A binder for this site on a DUF3883 domain-containing protein from the Telluria group must satisfy two kinds of chemistry at once. Aromatic and aliphatic side chains, contributed by strands and a helix, lie beside acidic and basic ones, so an antibody Fv has to cover nonpolar surface without leaving charges poorly partnered. Every structure and binding outcome described here comes from computation, and none from measurement.

The target sequence is MMDSPEKFATSLISLALVRKGYTTSKEIRYGNGLRADLFAVGKIGDVEENFVVEVRAIPDHRSTPPKPDALRARYKAAFGVTVYLAFFVDKEDLLIVDDQLQKRMRFSDEQIRLEPISLQAAPRLDLTTS

The starting Fv is VH: EVQLQESGPSLVKPSQTLSLTCSVTGDSVSSGSWSWIRKFPGNKLEYMGYISYDGSTAYHPSLKSRISITRDTSKNQYYLQLNSVTTEDTATYYCASRRDRVWGAGTTVTVSS VL: DIVLTQSPATLSVTPGDSVSLSCRASQSVGLKFHWYQQKSHESPRLLIKYMFMLQSGIPSRFSGSGSGTDFTLSINSVETEDFGMYFCQQSRTDIPTFGGGTKLEIK

Predicted complex (target, then binder):
């Protein structure tokens, strides 16, 4: 049984990144109460990449924050690395991720759909049309 | 399994140019980023600069007026040139892979009359 | 420029002791923080990258932790092969900087 929707989504993303050749670490503790859900390092291609993924479970797609750039900037200031966002909509079996994160994943699941944040029109966040 | 090996003079006179070569095996110089780092007597480390896969460079601000890092992709080598050296440039010089953080064995250079 | 201050400068221990080496940054470096070991007559070897990621071939008695400006390298049960110099490095700036080092020596 999964402990939480966020931990479930984190595991899906981690697996998809590992399939693409990244090394991942979960639940990175950082001072001032901040935590990273997932950290990834990869040597895919000619350049080492590193980034944090911040994962949030939301009750429906309308709960996605309206200002994702501010959230990314906050965590980037703290961690000093690129930050990607992921939102899991448990009731819709839907994982919404940054475009650049999606490109770095080899995602495959029988029930969970994966879509980029770029398909979200502000203020609408309904992914049923995609 | 990238390996790096420094070569060049062990003694250079003040005001001359220090020139070092790094030979790279197990990886291509054209596809990575490559650094020069030196260790002074007394164990102080200084990151001198790097050359990127596209040939662009970045240098420590204190060295910008007299440092040059170049490469020859056909020989799989990259180079350090440090102009107008003084005795304060006496150090062990390392080349290093920026991506893998693997260092060469180092070469000790003494700047003396 | 970001200054890294390592303490203590020298740490004398008996094999079997557990130790912690400290590195403090003058500005936040986030996760872009690394530890190296350098034994006599050898080049530096990467131990831990990105604060906590233990490199392949490094014994599990080594671990790293920290936040923002304060970082710790821990060695559980020091072995004789562990004596030498330890350097921290930050890579948040385009040109990285190093700490002054901690010498781990036999008591």
């Amino acid at each position: 049984m999964m402990d939480s929707p966020e931990k479930f989504a984190t595991s899906l993303i981690s697996l998809a990144l590992v399939r693409k050749g990244y090394t991942t670490s979960k639940e990175i503790r950082y001072g001032n109460g901040l935590r990273a859900d997932l950290f990834a390092v990869g040597k895919i291609g000619d350049v080492e990449e590193n980034f944090v993924v911040e994962v949030r479970a939301i009750p429906d797609h309308r709960s996605t924050p309206p200002k994702p750039d501010a959230l990314r900037a906050r965590y980037k200031a703290a961690f000093g690395v690129t930050v990607y966002l992921a939102f899991f909509v448990d009731k819709e079996d839907l994982l919404i991720v940054d475009d650049q994160l999606q490109k770095r994943m080899r995602f495959s699941d029988e029930q969970i759909r994966l879509e980029p944040i770029s398909l979200q029109a502000a203020p609408r966040l309904d992914l049923t049309t995609s | 399994e990238v390996q790096l090996q420094e070569s060049g003079p062990s003694l250079v006179k003040p005001s001359q140019t220090l020139s070092l070569t790094c030979s790279v095996t197990g990886d291509s110089v054209s596809s990575g980023s490559w650094s020069w780092i030196r260790k002074f007597p007394g164990n102080k480390l200084e990151y001198m600069g790097y050359i990127s896969y596209d040939g662009s460079t970045a240098y420590h601000p204190s060295l910008k007026s007299r440092i040059s890092i170049t490469r020859d992709t056909s020989k799989n080598q990259y180079y350090l040139q440090l102009n107008s050296v003084t005795t304060e440039d006496t150090a062990t010089y390392y080349c290093a892979s920026r991506r893998d953080r693997v260092w060469g064995a180092g070469t000790t250079v003494t700047v003396s009359s | 420029d970001i200054v890294l201050t390592q303490s203590p400068a020298t740490l004398s221990v008996t094999p079997g002791d557990s130790v912690s080496l400290s590195c403090r940054a003058s500005q936040s470096v986030g996760l872009k923080f690394h530890w190296y070991q350098q034994k006599s007559h050898e080049s530096p070897r990467l131990l831990i990258k990105y604060m906590f990621m233990l490199q392949s071939g490094i014994p599990s008695r080594f671990s790293g932790s920290g936040s923002g400006t304060d970082f710790t390298l821990s060695i559980n049960s020091v072995e004789t092969e562990d004596f030498g110099m330890y350097f921290c490095q930050q890579s948040r700036t385009d040109i990285p900087t190093f700490g002054g080092g901690t010498k781990l020596e036999i008591k």

Numbering is sequential along each chain, and binder residues are marked heavy or light. Initially, light CDR-L1 and CDR-L2 cover target Tyr30, Phe39, Val41 and Phe79. Heavy Asp100 forms a salt bridge with target Lys43, while heavy Arg101 and light Lys49 pair with target Glu48. Each variant is built on, and compared with, the best design so far, called the baseline.

If heavy S31Y + R99S is made, the binder is predicted to bind less well. Heavy Ser31 in CDR-H1 grazes target Asp46, and heavy Arg99 in CDR-H3 rests against Glu48. The variant has no reliable pose, so added bulk at one position cannot be distinguished from lost packing at the other.

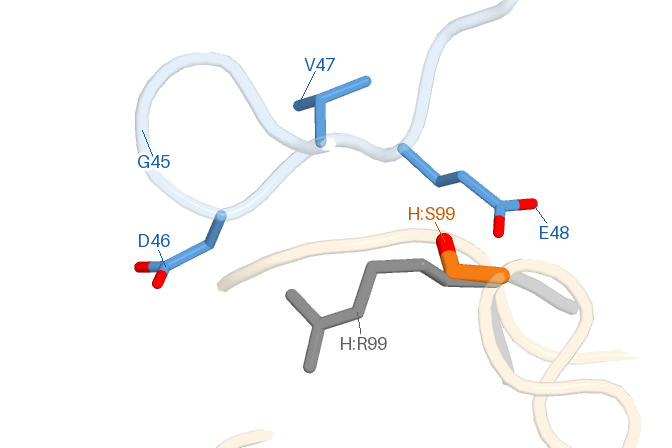
Heavy R99S beside target Asp46, Val47 and Glu48, with the old side chain gray, the new one orange and target residues blue. The close-ups each come from a single predicted structure, whose polar contacts are dashed; the text counts only contacts that most of the models share.

According to the structural model, heavy R99D + light K49R increases binding. Heavy Asp99 takes over the salt bridge to target Lys43 from heavy Asp100, despite lying near the like-charged Glu48, and heavy Ser31 gains a hydrogen bond to Asp46. In the light framework, Arg49 only brushes Glu48, where lysine formed a salt bridge. The charges are rearranged with no obvious single source of the gain, and the pair enters the baseline.

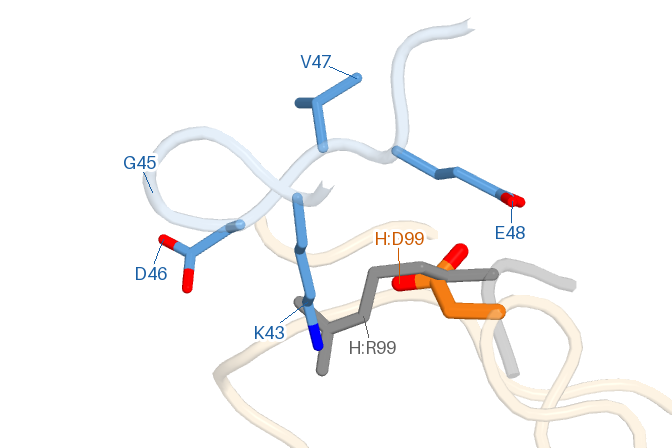
Heavy R99D near target Lys43, Asp46 and Glu48.

Against the baseline, heavy R101F likely loses on binding by a wide margin. This CDR-H3 arginine pairs with target Glu48, and its replacement yields no credible pose. A bulky nonpolar ring may be a poor neighbour for the carboxylate, although this does not show that the salt bridge itself is required.

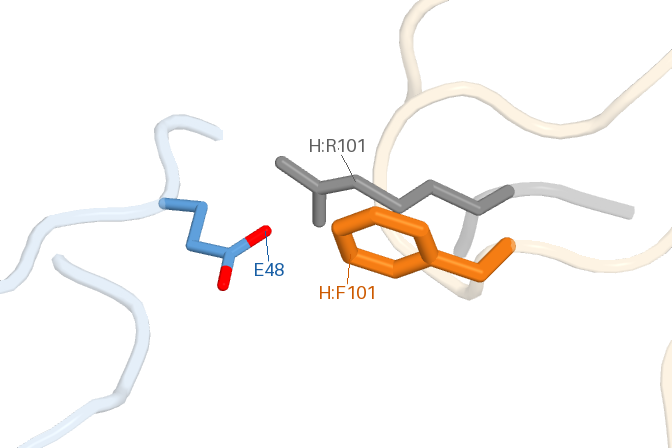
Heavy R101F beside target Glu48.

The interface after light M51V is plausibly much less stable. Light Met51 in CDR-L2 lies against target Tyr30, and the valine variant cannot be placed with confidence. Valine is also hydrophobic but is shorter and branches near the backbone, which suggests that methionine's reach or flexibility matters.

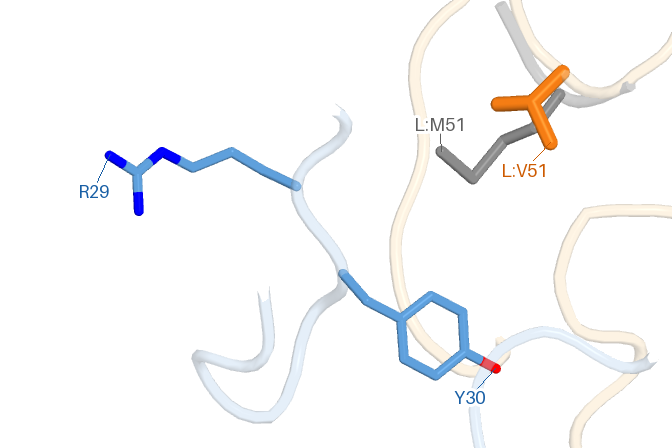
Light M51V near target Arg29 and Tyr30.

If light Y50F is made, the binder is expected to bind better. Light Tyr50 in CDR-L2 contacts target Phe39, Val41 and Asn50 and hydrogen bonds to Glu48 and Asn50. Phenylalanine keeps the packing and gives up those bonds. They may not repay the cost of stripping water from the hydroxyl on a partly nonpolar surface. The mutation joins the baseline.

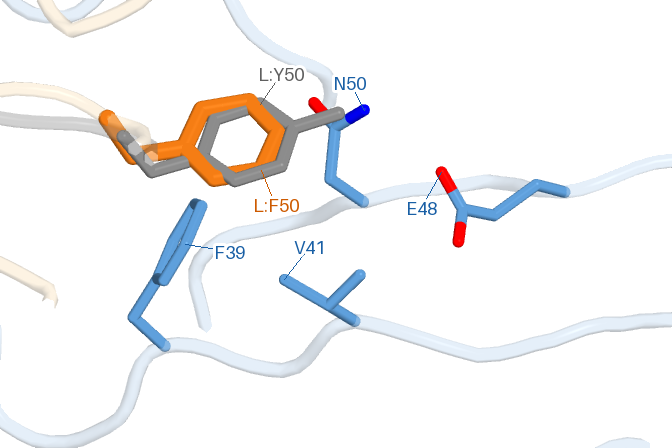
Light Y50F among target Phe39, Val41, Glu48 and Asn50.

The model predicts that light S28N + L31E greatly decreases binding. In CDR-L1, light Ser28 hardly meets target Tyr30, whereas light Leu31 nestles against Tyr30, Phe39 and Phe79 and shares a backbone hydrogen bond with Phe79. No dependable pose emerges. A carboxylate among aromatic rings is the likelier culprit, though the two mutations are not separated.

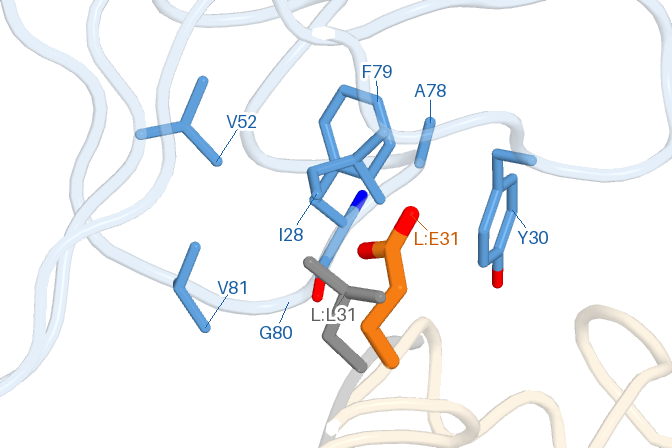
Light L31E, overlaid on the earlier design's pose, near target Tyr30, Phe79 and Val81.

Relative to the baseline, heavy S30T + light F50Y likely loses heavily on binding. Light Tyr50 keeps the ring contacts and regains its hydrogen bond to target Asn50. Heavy Thr30 lacks serine's faint contact with Asp46, heavy Ser31 loses its bond to that residue, and heavy Asp99 leaves Glu48. The result agrees with the preference for phenylalanine, but threonine may contribute.

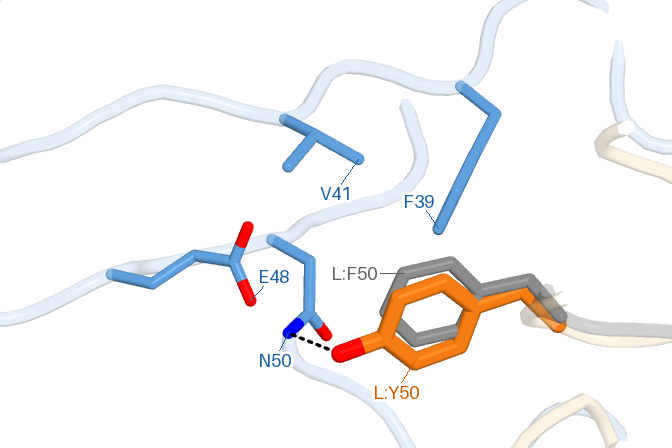
Light F50Y among target Phe39, Val41, Glu48 and Asn50.

With heavy Y53F + light R49N, the interface is plausibly far less stable. Heavy Tyr53 in CDR-H2 lies on target Asp46 and Val47, and light Arg49 forms a salt bridge with Glu48 in the current baseline. The variant's pose is uncertain. Short, neutral asparagine cannot reproduce that bridge, but the missing tyrosine hydroxyl could also matter.

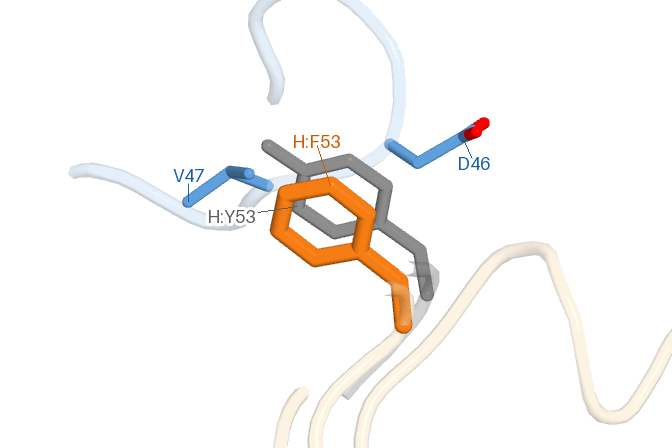
Heavy Y53F beside target Asp46 and Val47.

If heavy D99R + light M51V is made, predicted binding is much worse, with no trustworthy pose. Heavy Asp99 sits against target Glu48, so arginine might seem a natural partner. However, shortening light Met51 at target Tyr30 is already very damaging alone, and the comparison says little about the charge reversal.

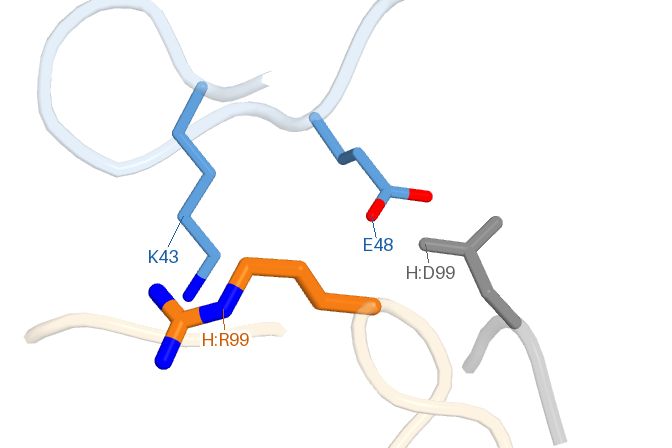
Heavy D99R, overlaid on the earlier design's pose, near target Lys43 and Glu48.

In the structural model, light F50W + R92H sharply decreases binding. Light Phe50 fits against target Phe39, Val41 and Asn50, while light Arg92 in CDR-L3 skims Lys76, Ala77 and Gly80. The variant finds no convincing placement. The larger indole may overfill the space, although histidine's part is unknown.

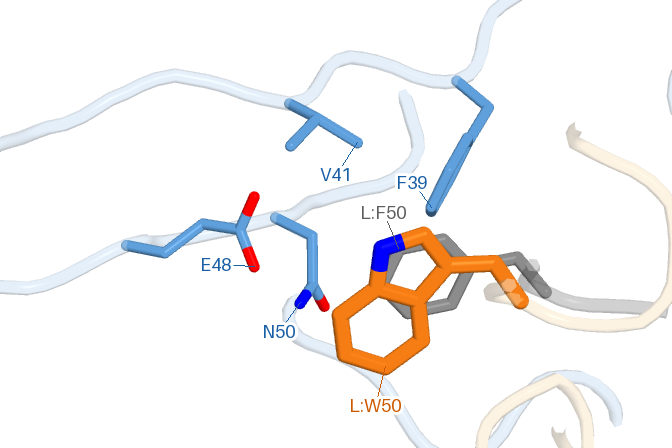
Light F50W among target Phe39, Val41, Glu48 and Asn50.

Against the baseline, heavy S31N + light F50H likely suffers a large loss of binding, again without a reliable pose. The pair replaces the serine that hydrogen bonds to target Asp46 and offers Phe39 and Val41 a smaller, more polar ring. Either could be responsible, though a cost of polarity at light position 50 would fit the tyrosine result.

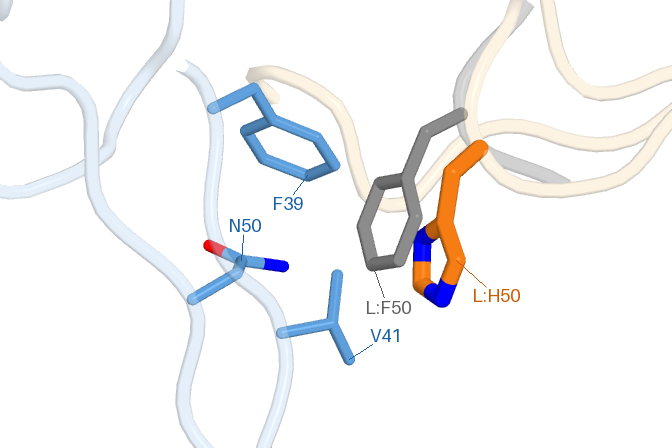
Light F50H beside target Phe39, Val41 and Asn50.

The interface after heavy R101P + light R92M is plausibly more stable. Both arginines are marginal in this baseline, the heavy one at target Glu48 and the light one at Lys76, Ala77 and Gly80. Heavy Pro101 makes no persistent contact, while light Met92 settles on Gly80. Light Ser67 gains packing with Tyr30, and heavy Ser31 loses its bond to Asp46. Replacing a loosely held charge with a nonpolar contact may help, and proline may stiffen CDR-H3, but neither effect is isolated. Both mutations are carried forward, so arginine at heavy position 101 appears dispensable here.

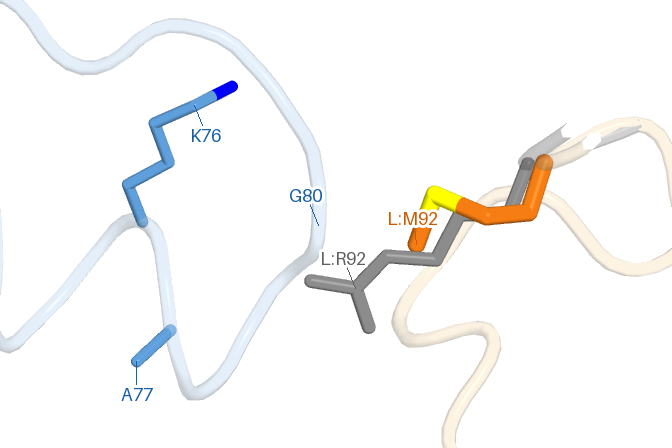
Light R92M near target Lys76, Ala77 and Gly80.

If light L31I is made, the binder is predicted to bind worse. Isoleucine retains leucine's contacts with target Tyr30, Phe39 and Phe79, including the backbone bond, and adds Val81. Light Gly30 gains a backbone hydrogen bond to Tyr30, but light Met92 leaves Gly80. These contacts do not clearly explain the loss, which may reflect a poorer fit of the β-branched side chain.

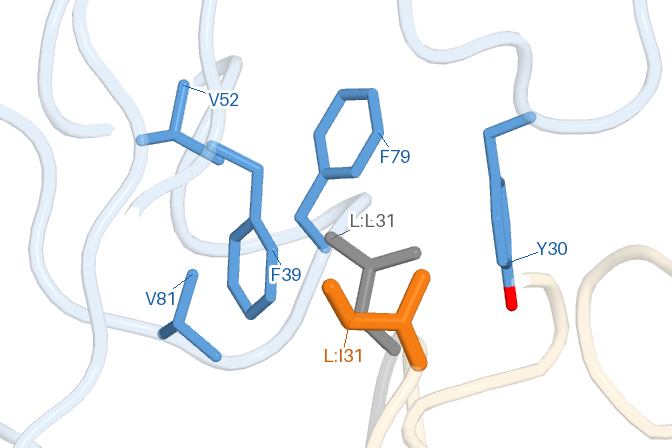
Light L31I among target Tyr30, Phe39, Phe79 and Val81.

According to the model, light G30D strongly decreases binding. Light Gly30 in CDR-L1 passes lightly over target Tyr30, Ala78, Phe79 and Gly80, and aspartate leaves the pose unresolved. There may be little room for a side chain, or the loop may need glycine's backbone freedom.

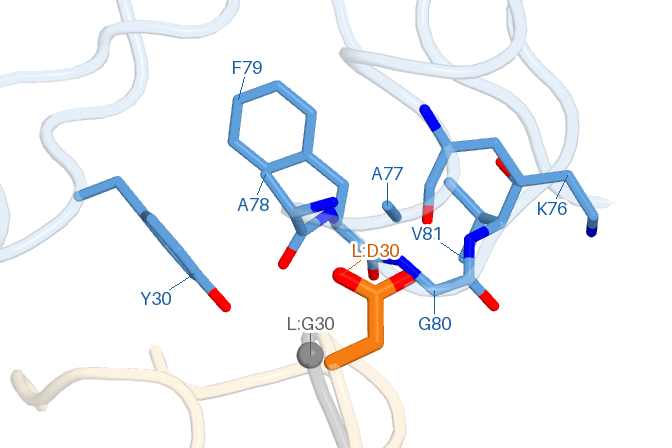
Light G30D, overlaid on the earlier design's pose, near target Tyr30, Ala78, Phe79 and Gly80.

Compared with the baseline, light G30R likely loses on binding by a large margin. Arginine replaces the same glycine beside target Tyr30 and Phe79 and also gives no dependable pose. Since opposite charges fare alike, crowding or backbone geometry is a better explanation than the sign of the charge.

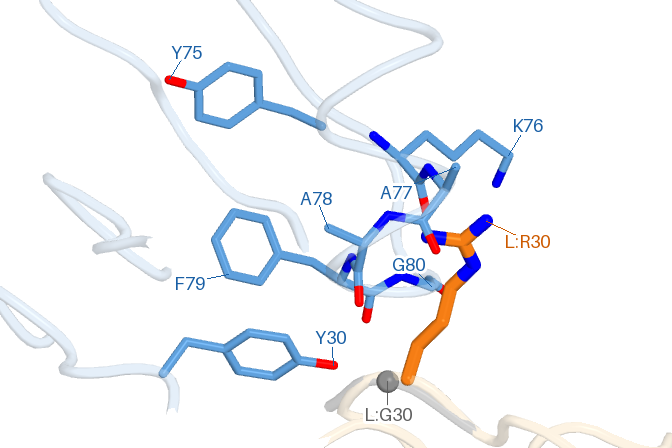
Light G30R, overlaid on the earlier design's pose, near target Tyr30, Lys76, Ala78 and Phe79.

After light M51V + M92Q, the interface is plausibly much less stable. The two methionines rest on target Tyr30 and Gly80, respectively, and the variant cannot be confidently positioned. Valine alone could account for this, leaving the effect of the more polar glutamine undetermined.

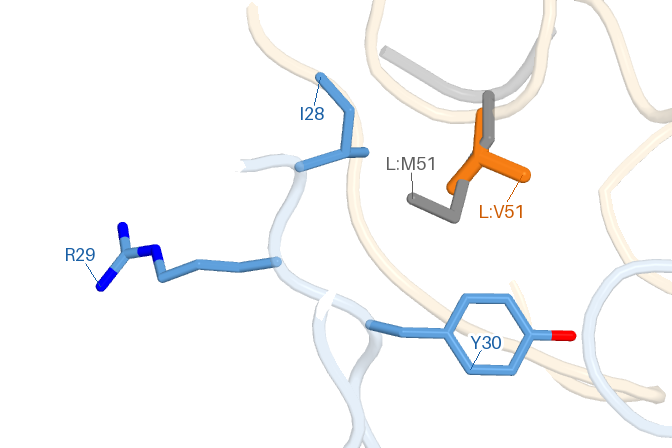
Light M51V, overlaid on the earlier design's pose, near target Ile28, Arg29 and Tyr30.

If heavy S31T + G32N is made, the binder is expected to bind about equally well. Before and after, heavy position 31 only grazes target Lys43 and Asp46, and position 32 grazes Lys43. This edge of CDR-H1 seems to tolerate modest polar substitutions, and the baseline stays unchanged.

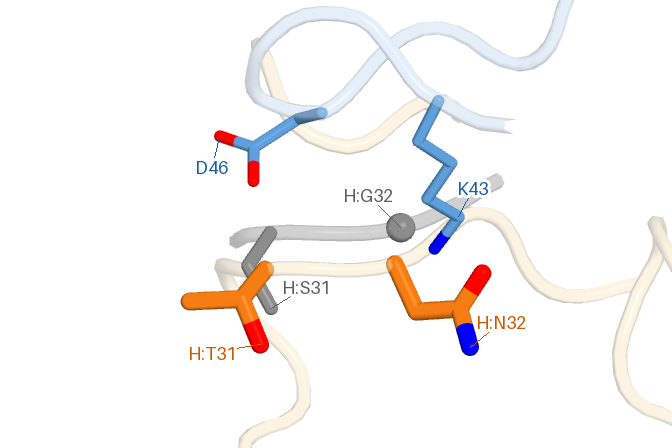
Heavy S31T + G32N near target Lys43 and Asp46.

The best design overall carries heavy R99D + R101P and light K49R + Y50F + R92M. It is predicted to bind far better than the starting Fv, with moderate confidence in the modelled interface.

Its sequence is VH: EVQLQESGPSLVKPSQTLSLTCSVTGDSVSSGSWSWIRKFPGNKLEYMGYISYDGSTAYHPSLKSRISITRDTSKNQYYLQLNSVTTEDTATYYCASRDDPVWGAGTTVTVSS VL: DIVLTQSPATLSVTPGDSVSLSCRASQSVGLKFHWYQQKSHESPRLLIRFMFMLQSGIPSRFSGSGSGTDFTLSINSVETEDFGMYFCQQSMTDIPTFGGGTKLEIK

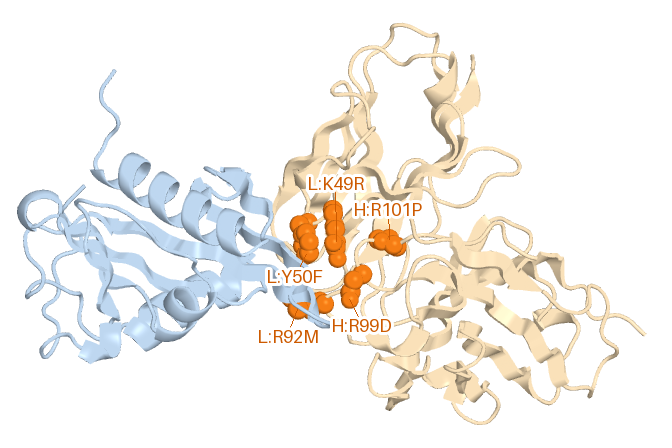
The final complex, with the target pale blue, the binder pale orange and side chains that differ from the start shown as orange spheres.

The predictions favor a binder whose light chain covers the target's nonpolar surface with closely fitting side chains. They support leucine at light 31 among target Tyr30, Phe39 and Phe79, methionine at light 51 on Tyr30, and phenylalanine at light 50 over Phe39, Val41 and Asn50, with glycine retained at light 30. Light Lys32, Phe52 and Met53 extend this surface, and light framework residues 66 to 68 engage target Tyr30 and Gly31, although none of these is varied.

At the edges, the favored design has light Arg49 paired with target Glu48, light Met92 on Gly80, heavy Tyr53 on Asp46 and Val47, and heavy Asp99 and Pro101 in CDR-H3, choices supported mainly in combination. The predictions argue against β-branching at light 31 or 51, charged side chains at light 30, a hydroxyl on the ring at light 50, and phenylalanine at heavy 101. Less certainly, they discourage charge at light 31 and larger or more polar rings at light 50. On this target, the shape of the nonpolar contacts appears to matter more than added hydrogen bonds.